# Side-chain swaps in a minibinder for a Bifidobacterium immunity protein

The surface this binder covers has two neighbouring parts. One is a patch of strands, where small glycine and alanine residues lie among larger hydrophobic ones. The other is a helix bearing a phenylalanine and a tryptophan, flanked by loops with prolines, a methionine and several acidic residues. Both belong to our target, an Immunity protein 35 domain-containing protein from Bifidobacterium.

Target sequence: MDIHEAIKLAEQVYPNMGVFGAAQNDVAWIFGLDFKTAENHPSEVGLPQIAVDKQDGSIHQLTPGTDAFWHYMTPDTEEVPLSSL

Starting binder, 92 residues: SMLTAAEKAVRDSVDDARRKVEDMARALALAGGHPKDSYLFKVYKSAFFELIRQFNELVAEKGGQIDPKLIEEAKREIAELKKEFMELVENN

Structure prediction before any mutation:
Amino acid sequence: MDIHEAIKLAEQVYPNMGVFGAAQNDVAWIFGLDFKTAENHPSEVGLPQIAVDKQDGSIHQLTPGTDAFWHYMTPDTEEVPLSSL
Amino acid sequence: SMLTAAEKAVRDSVDDARRKVEDMARALALAGGHPKDSYLFKVYKSAFFELIRQFNELVAEKGGQIDPKLIEEAKREIAELKKEFMELVENN
Repeated sequence: MDIHEAIKLAEQVYPNMGVFGAAQNDVAWIFGLDFKTAENHPSEVGLPQIAVDKQDGSIHQLTPGTDAFWHYMTPDTEEVPLSSL
Repeated sequence: SMLTAAEKAVRDSVDDARRKVEDMARALALAGGHPKDSYLFKVYKSAFFELIRQFNELVAEKGGQIDPKLIEEAKREIAELKKEFMELVENN
């Protein structure tokens, strides 16, 4: 799936958030998400980072230290400029 | 064996942290001039500090079940990795 399809899937799960950072590798699109308004933005809450599996579109939270994080954050991960979205 | 769950968990924590520093160094080399503004640098920074927290928690919970020499070696490796990580941050 392309990045725009992956963003649409992410927005369906996190409708109050937008993409502030993006990366990719052979297995996934990687997104950092942030709240769209300051009213929904507690400073002490960690912002979600997710993987959208390129093969099946499944969404996985990339919590540091978890198996999902290590599976999807491969060493060859490359940043995707937000200007290209 | 005694090098089972507790000692393996501590070793794995150190190995994971080492892999993070290597990945971050690679990301800095690929990003070029301003790594601190890189999204990937922020992701790896967050993951590195979480691994340090998990290592400290593991030692607090299970350190008494582990050979003291192995604990001291693991602590030394973590301190060296933390120094290496801070140098990456400070040089950018």

Every structure and outcome here is computed, and none is measured.

At the start, the binder's first helix lays Asp16 and Lys20 against target Trp70. Its second helix sets Tyr39 on the strands, Leu40 along target residues Thr77 to Glu79, and Tyr44 against target Met73. Each variant makes one swap in the current lead, the best design so far, and is judged against it.

## Variant 1: Tyr39Val

Problem: Is Tyr39Val harmful or helpful to the complex?

Solution: Harmful, by prediction. The binder's tyrosine rests on target residues Phe20 to Ala23, Gly32 and Glu79, and hydrogen-bonds to the Gly32 backbone. Valine is probably too short to cover this patch, though it yields no reliable model of the complex to inspect. Tyr39 stays.

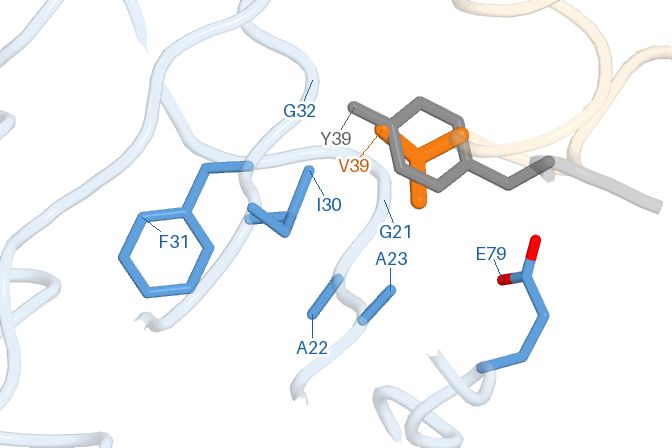
Tyr39Val, with the old side chain in gray, the new one in orange, and target residues including Gly21, Ala22 and Gly32 in blue. Throughout, dashed lines are the polar contacts of just the one model drawn; the description keeps to bonds found in a majority of the models.

## Variant 2: Tyr44Ile

Problem: What is the verdict on Tyr44Ile?

Solution: Strongly detrimental, as computed. Tyr44 leans on target Met73, and aromatic rings pair well with methionine's polarizable sulfur. With isoleucine, the binder cannot be placed with confidence, which suggests that hydrophobicity alone is not enough here. We keep Tyr44.

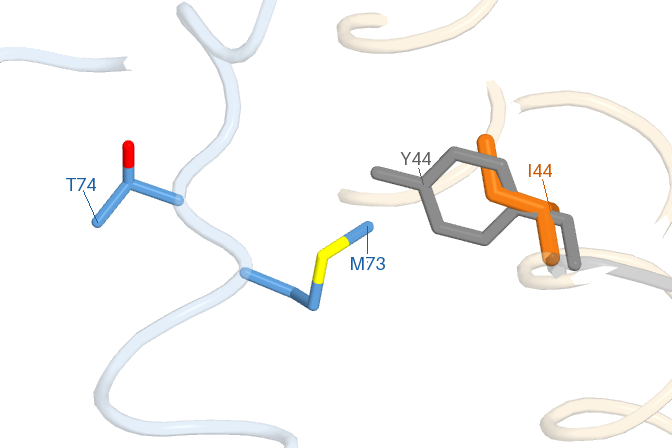
Tyr44Ile beside target Met73 and Thr74.

## Variant 3: Tyr39Trp

Problem: Suppose the binder takes Tyr39Trp. What happens to its binding?

Solution: Little change is predicted. Tryptophan covers much the same strand patch and adds target Ile30, Phe31 and Gln49, but the hydrogen bonds to Gly32 and Glu79 go. Elsewhere, the first helix gains contact with target Pro75, while binder Leu40 loses target Ala23 and Glu78. Gains and losses may cancel, and the swap is not kept.

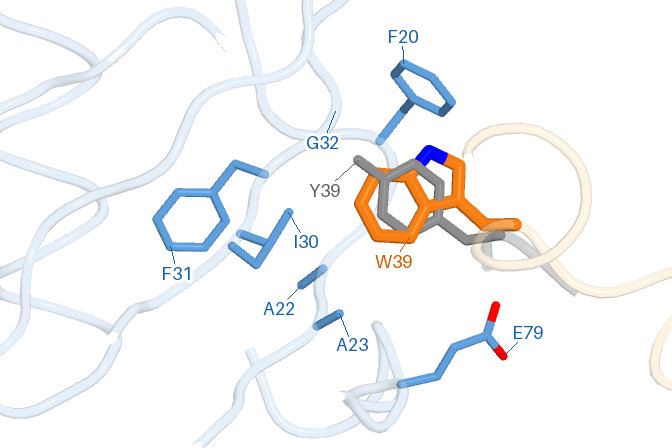
Tyr39Trp among target Phe20, Ile30, Phe31 and Gly32.

## Variant 4: Tyr39Phe

Problem: Does Tyr39Phe help or harm the complex?

Solution: Neither; the prediction is roughly neutral. Without the hydroxyl, the hydrogen bond to target Gly32 disappears, yet the ring still lies over Gly21 to Ala23 and the backbone still bonds to target Glu79. We can infer that the ring matters more than its hydroxyl. The current lead is unchanged.

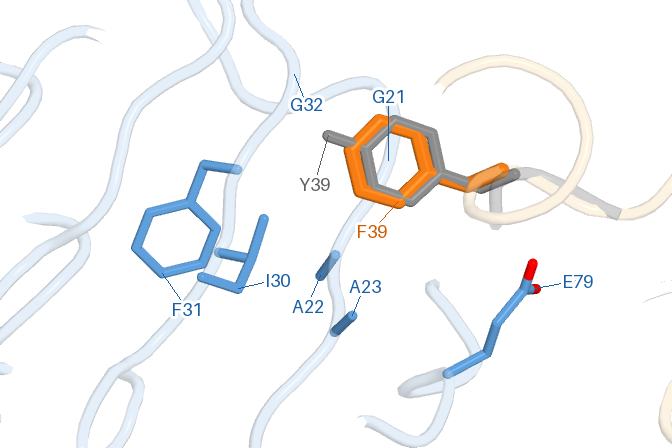
Tyr39Phe with target Gly21, Ala23, Gly32 and Glu79.

## Variant 5: Tyr39Gln

Problem: How should we judge Tyr39Gln?

Solution: Detrimental, in the model. Glutamine can form hydrogen bonds, but it lacks the broad face that tyrosine lays on the target's strands. That is a plausible cause, although no dependable bound structure emerges to check it. Tyrosine remains.

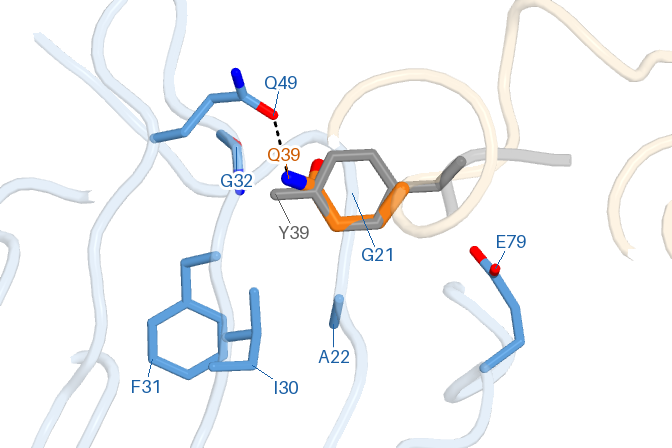
Tyr39Gln near target Gly21, Gly32 and Gln49.

## Variant 6: Asp23Pro

Problem: If Asp23Pro enters the binder's first helix, how does binding respond?

Solution: Hardly any change is expected. Aspartate only grazes target Pro75, whereas proline settles against it. Binder Ala47 gains target Trp70, but Lys20 loses target Phe69 and Tyr39 stops packing against target Glu79. Proline also tends to strain helices, which may offset its closer fit. Asp23 stays.

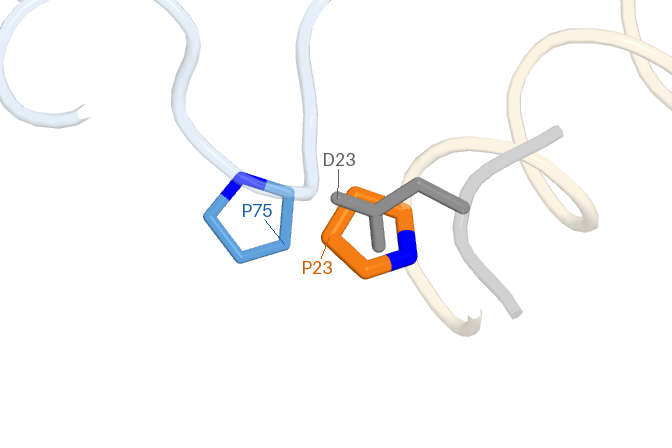
Asp23Pro beside target Pro75.

## Variant 7: Lys20His

Problem: Is Lys20His harmful or helpful?

Solution: Helpful, by prediction, and it joins the current lead. Both side chains reach from the first helix to target Phe69 and Trp70, but a compact, mostly uncharged ring may suit these aromatics better than a flexible, charged chain. Meanwhile, binder Asp23 closes on target Pro75, and Tyr39 loses its packing with target Glu79.

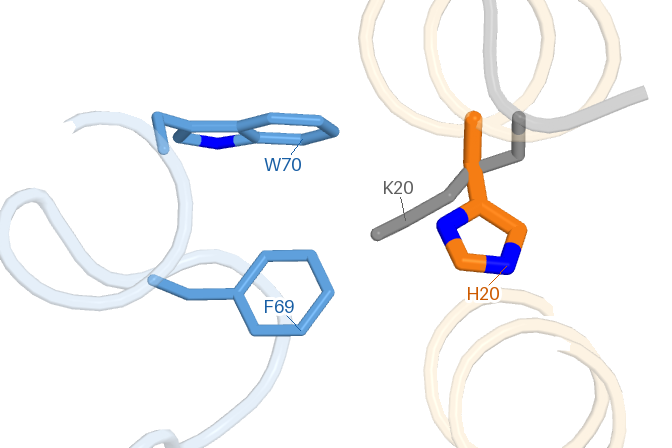
Lys20His with target Phe69 and Trp70.

## Variant 8: Asp23Tyr

Problem: What is the verdict on Asp23Tyr?

Solution: Detrimental, as computed. Tyrosine keeps the aspartate's contact with target Pro75 and also reaches Trp70. That looks attractive, so the contacts do not explain the result. The current lead keeps Asp23.

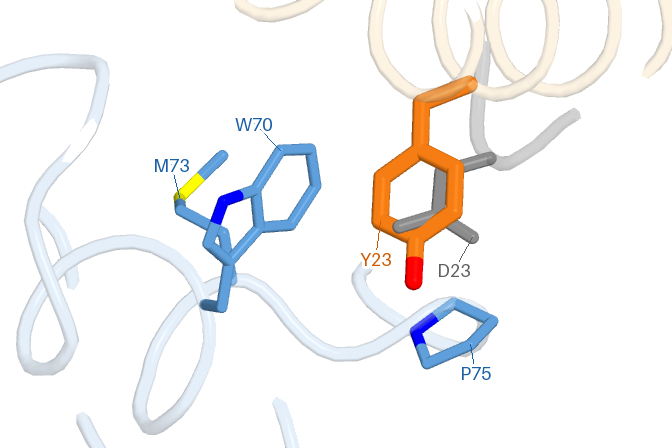
Asp23Tyr near target Trp70, Met73 and Pro75.

## Variant 9: Tyr39Arg

Problem: Suppose Tyr39Arg is introduced. What becomes of binding?

Solution: It is predicted to weaken greatly. In the current lead, tyrosine covers the strands and hydrogen-bonds to target Gly32 and Gln49. Arginine gives no trustworthy arrangement of the complex, perhaps because its charge is costly to bury on a largely nonpolar patch. The swap is dropped.

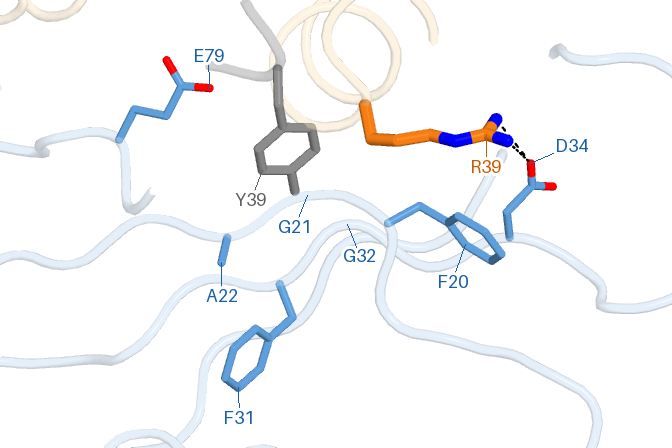
Tyr39Arg among target Phe20, Gly32, Asp34 and Glu79.

## Variant 10: His20Leu

Problem: Does His20Leu help or harm the complex?

Solution: It helps, in the model, and Leu20 is carried forward. Histidine touches target Phe69 and Trp70, while leucine here touches only Phe69. The gain may come from placing a fully nonpolar side chain beside the aromatics, since the contacts alone show no advantage.

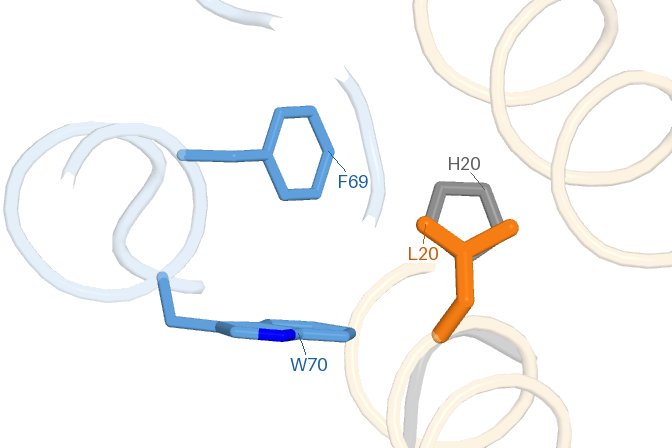
His20Leu beside target Phe69 and Trp70.

## Variant 11: Leu51Phe

Problem: How should we judge Leu51Phe, in the second helix?

Solution: Detrimental, by prediction. Leucine sits against target Pro64, and phenylalanine extends to Gly65, Phe69 and Trp70 as well. The larger ring may crowd this corner, though the contacts reveal no clear cause. We keep Leu51.

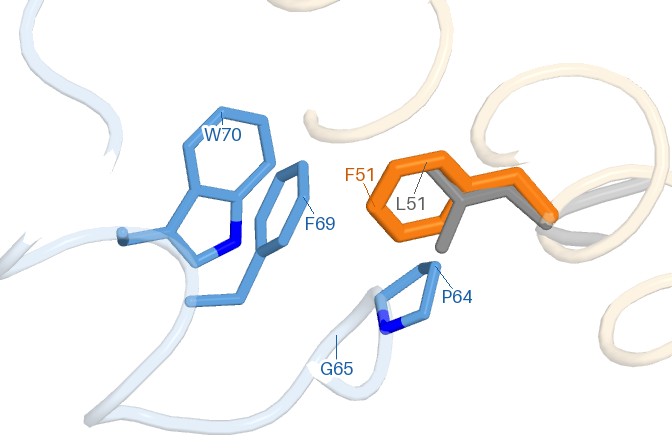
Leu51Phe with target Pro64, Gly65, Phe69 and Trp70.

## Variant 12: Arg19Trp

Problem: If the first helix takes Arg19Trp, what happens to binding?

Solution: It is expected to weaken sharply. Either side chain lies against target Trp70, so the contacts leave the drop unexplained. Possibly a flexible, positively charged arginine suits that ring better than a rigid indole does. Arg19 stays.

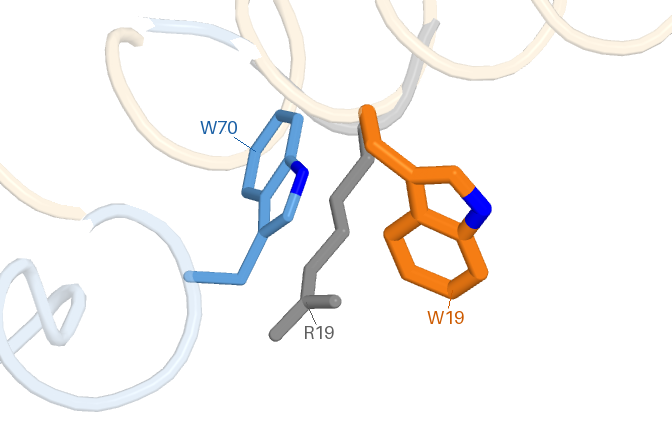
Arg19Trp beside target Trp70.

## Variant 13: Asp23Tyr

Problem: With Leu20 in the binder, is Asp23Tyr harmful or helpful?

Solution: Helpful, as computed, and Tyr23 enters the current lead. Where aspartate meets only target Pro75, tyrosine spans Trp70, Met73, Thr74 and Pro75 and hydrogen-bonds to the Met73 backbone. Binder Arg26 gains a hydrogen bond to the Pro75 backbone, although Leu30 and Val43 lose contact with target Asp76 and Met73, respectively.

Only position 20 distinguishes this design from variant 8. Leucine there may let the tyrosine settle along the target loop in a way that histidine does not.

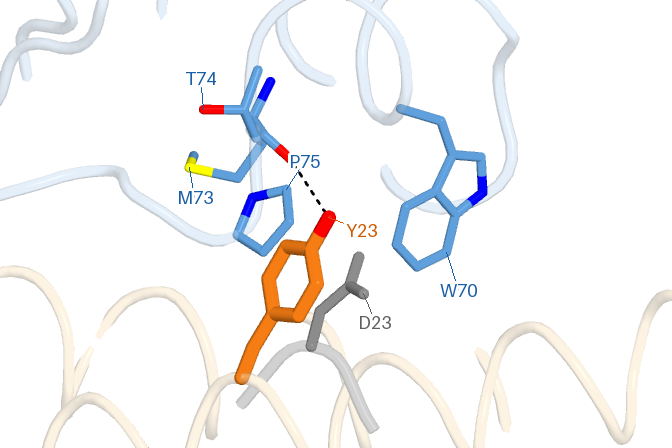
Asp23Tyr with target Trp70, Met73, Thr74 and Pro75.

## Variant 14: Thr4Glu

Problem: What is the verdict on Thr4Glu?

Solution: Neutral, in the model. This position lies in a loop near the binder's N-terminus, and neither residue makes lasting contact with the target, which probably explains the indifference. Thr4 remains.

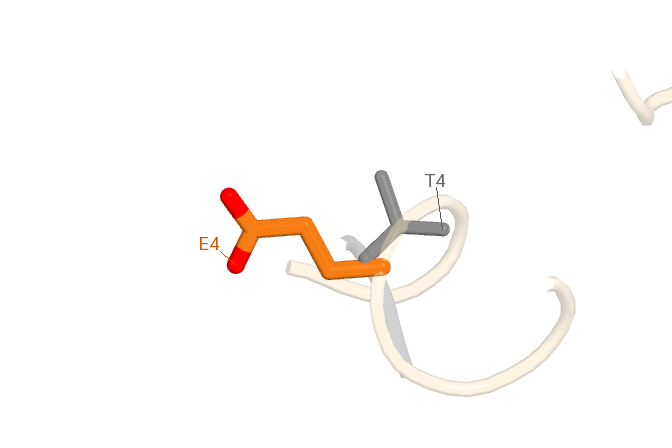
Thr4Glu, with no target residue near enough to draw.

## Variant 15: Tyr23Glu

Problem: Suppose the binder takes Tyr23Glu. How does binding respond?

Solution: A large loss is predicted. Glutamate merely brushes target Pro75, giving up the ring's contacts with Trp70, Met73 and Thr74. Its carboxylate also cannot donate a hydrogen bond as the hydroxyl can, and the bond to Met73 is gone. These losses likely account for the drop, and Tyr23 stays.

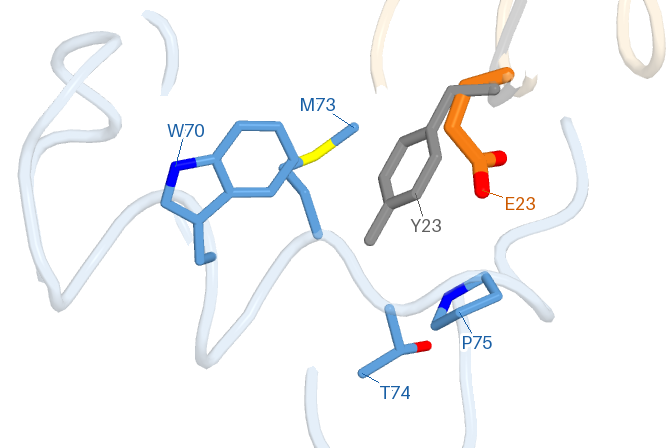
Tyr23Glu near target Trp70, Met73, Thr74 and Pro75.

## Variant 16: Tyr44Met

Problem: Does Tyr44Met help or harm the complex?

Solution: It harms it, by prediction. Methionine still meets target Met73, but binder Tyr23 loses its hydrogen bond to that residue, and Tyr39 loses packing with target Ala23 and Glu79. The Tyr44 ring may therefore help seat the other tyrosines. We retain it.

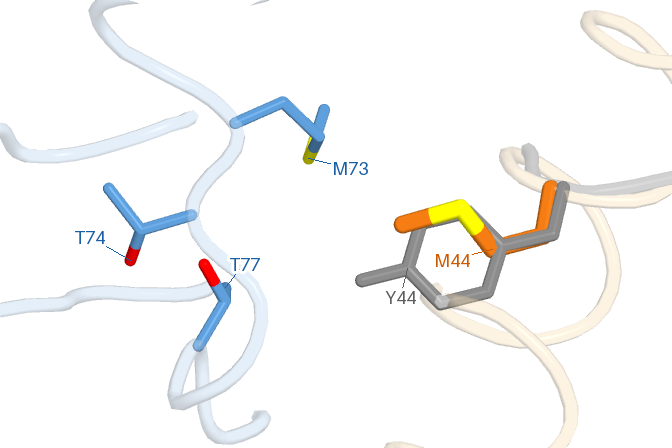
Tyr44Met beside target Met73, Thr74 and Thr77.

## Variant 17: Tyr39Arg

Problem: How should we judge Tyr39Arg alongside Leu20 and Tyr23?

Solution: Detrimental, as computed, though less severely than before. Arginine now lies on the strands and hydrogen-bonds to target Gln49, but lacks tyrosine's contact with Phe20 and its bonds to the Phe31 and Gly32 backbones. Binder Tyr23 also lets go of target Met73 and Thr74. An aromatic ring still seems the better fit, so Tyr39 stays.

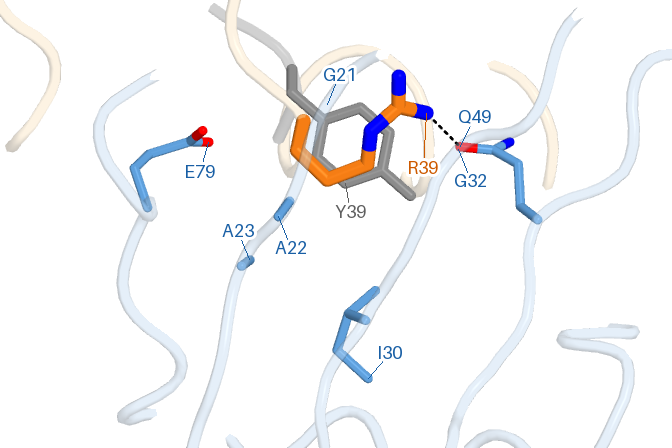
Tyr39Arg with target Gly21, Gly32, Gln49 and Glu79.

## Variant 18: Tyr44Leu

Problem: If Tyr44Leu is introduced, what becomes of binding?

Solution: It is expected to weaken. Leucine scarcely reaches target Met73. Binder Tyr23 loses target Trp70 and trades its hydrogen bond with Met73 for bonds to Thr74 and Thr77. Together with isoleucine and methionine, this suggests that position 44 needs tyrosine's size and shape. The current lead stands.

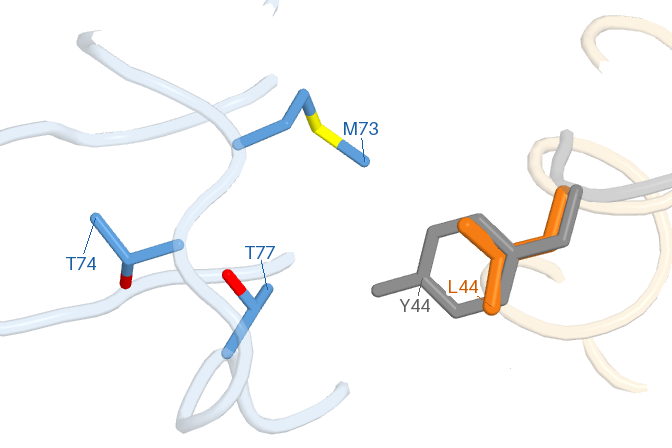
Tyr44Leu near target Met73, Thr74 and Thr77.

## Variant 19: Leu20Phe

Problem: Is Leu20Phe harmful or helpful?

Solution: Harmful, in the model. In the current lead, leucine rests on target Trp70, and phenylalanine adds Phe69. Across on the second helix, however, Ala47 loses target Phe69, Leu51 loses target Pro64, and Gln54 loses its hydrogen bond to the Pro64 backbone. The bulkier ring may nudge that helix away. Leu20 stays.

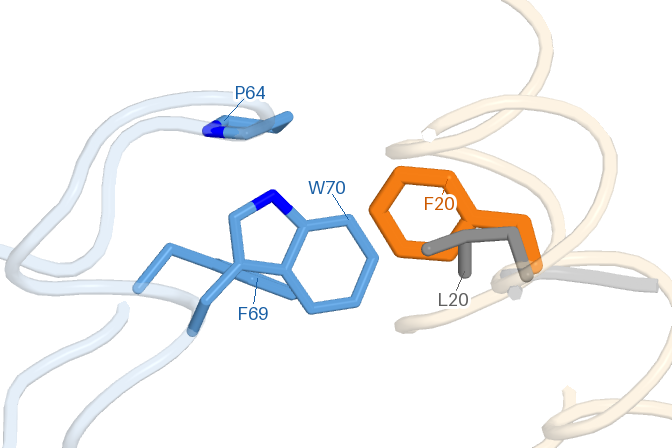
Leu20Phe with target Pro64, Phe69 and Trp70.

## The resulting design

The best design overall is variant 13, carrying Lys20Leu (by way of histidine) and Asp23Tyr. It is predicted to be far better than the start, and its interface is modelled with confidence.

Final sequence: SMLTAAEKAVRDSVDDARRLVEYMARALALAGGHPKDSYLFKVYKSAFFELIRQFNELVAEKGGQIDPKLIEEAKREIAELKKEFMELVENN

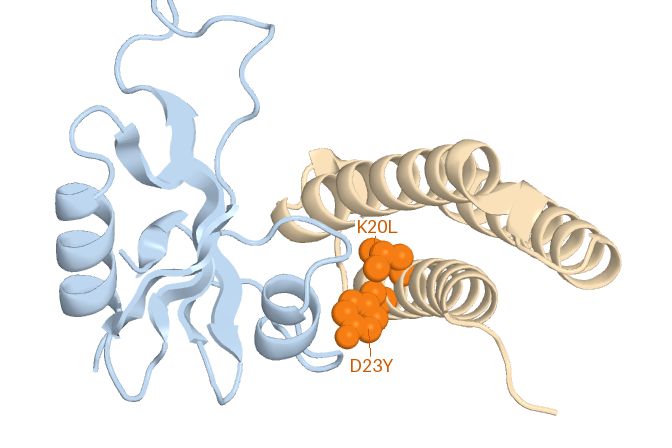
The whole final complex, with the target in pale blue, the binder in pale orange, and the changed side chains Leu20 and Tyr23 as orange spheres.

## What does this target want from a binder?

On the strand patch, the predictions favor an aromatic ring at binder position 39. Tyrosine, phenylalanine and tryptophan fare about equally, while valine, glutamine and arginine fall behind. Against target Met73, they favor tyrosine at position 44 over isoleucine, leucine or methionine.

Beside target Phe69 and Trp70, they favor a medium-sized nonpolar leucine at position 20. With that leucine present, position 23 does better as a tyrosine lying along the Met73 to Pro75 loop than as an acidic residue. The same tyrosine is unfavorable with His20, so these positions are best chosen together.

Around these anchors, binder Asp16, Arg26, Ser38, Leu40, Ala47, Glu50 and Gln54 also touch the target, but their preferences are untested. Finally, the predictions argue against tryptophan at position 19 and phenylalanine at 20 or 51: near the target's aromatic helix, a larger ring can touch as much or more and still fare worse.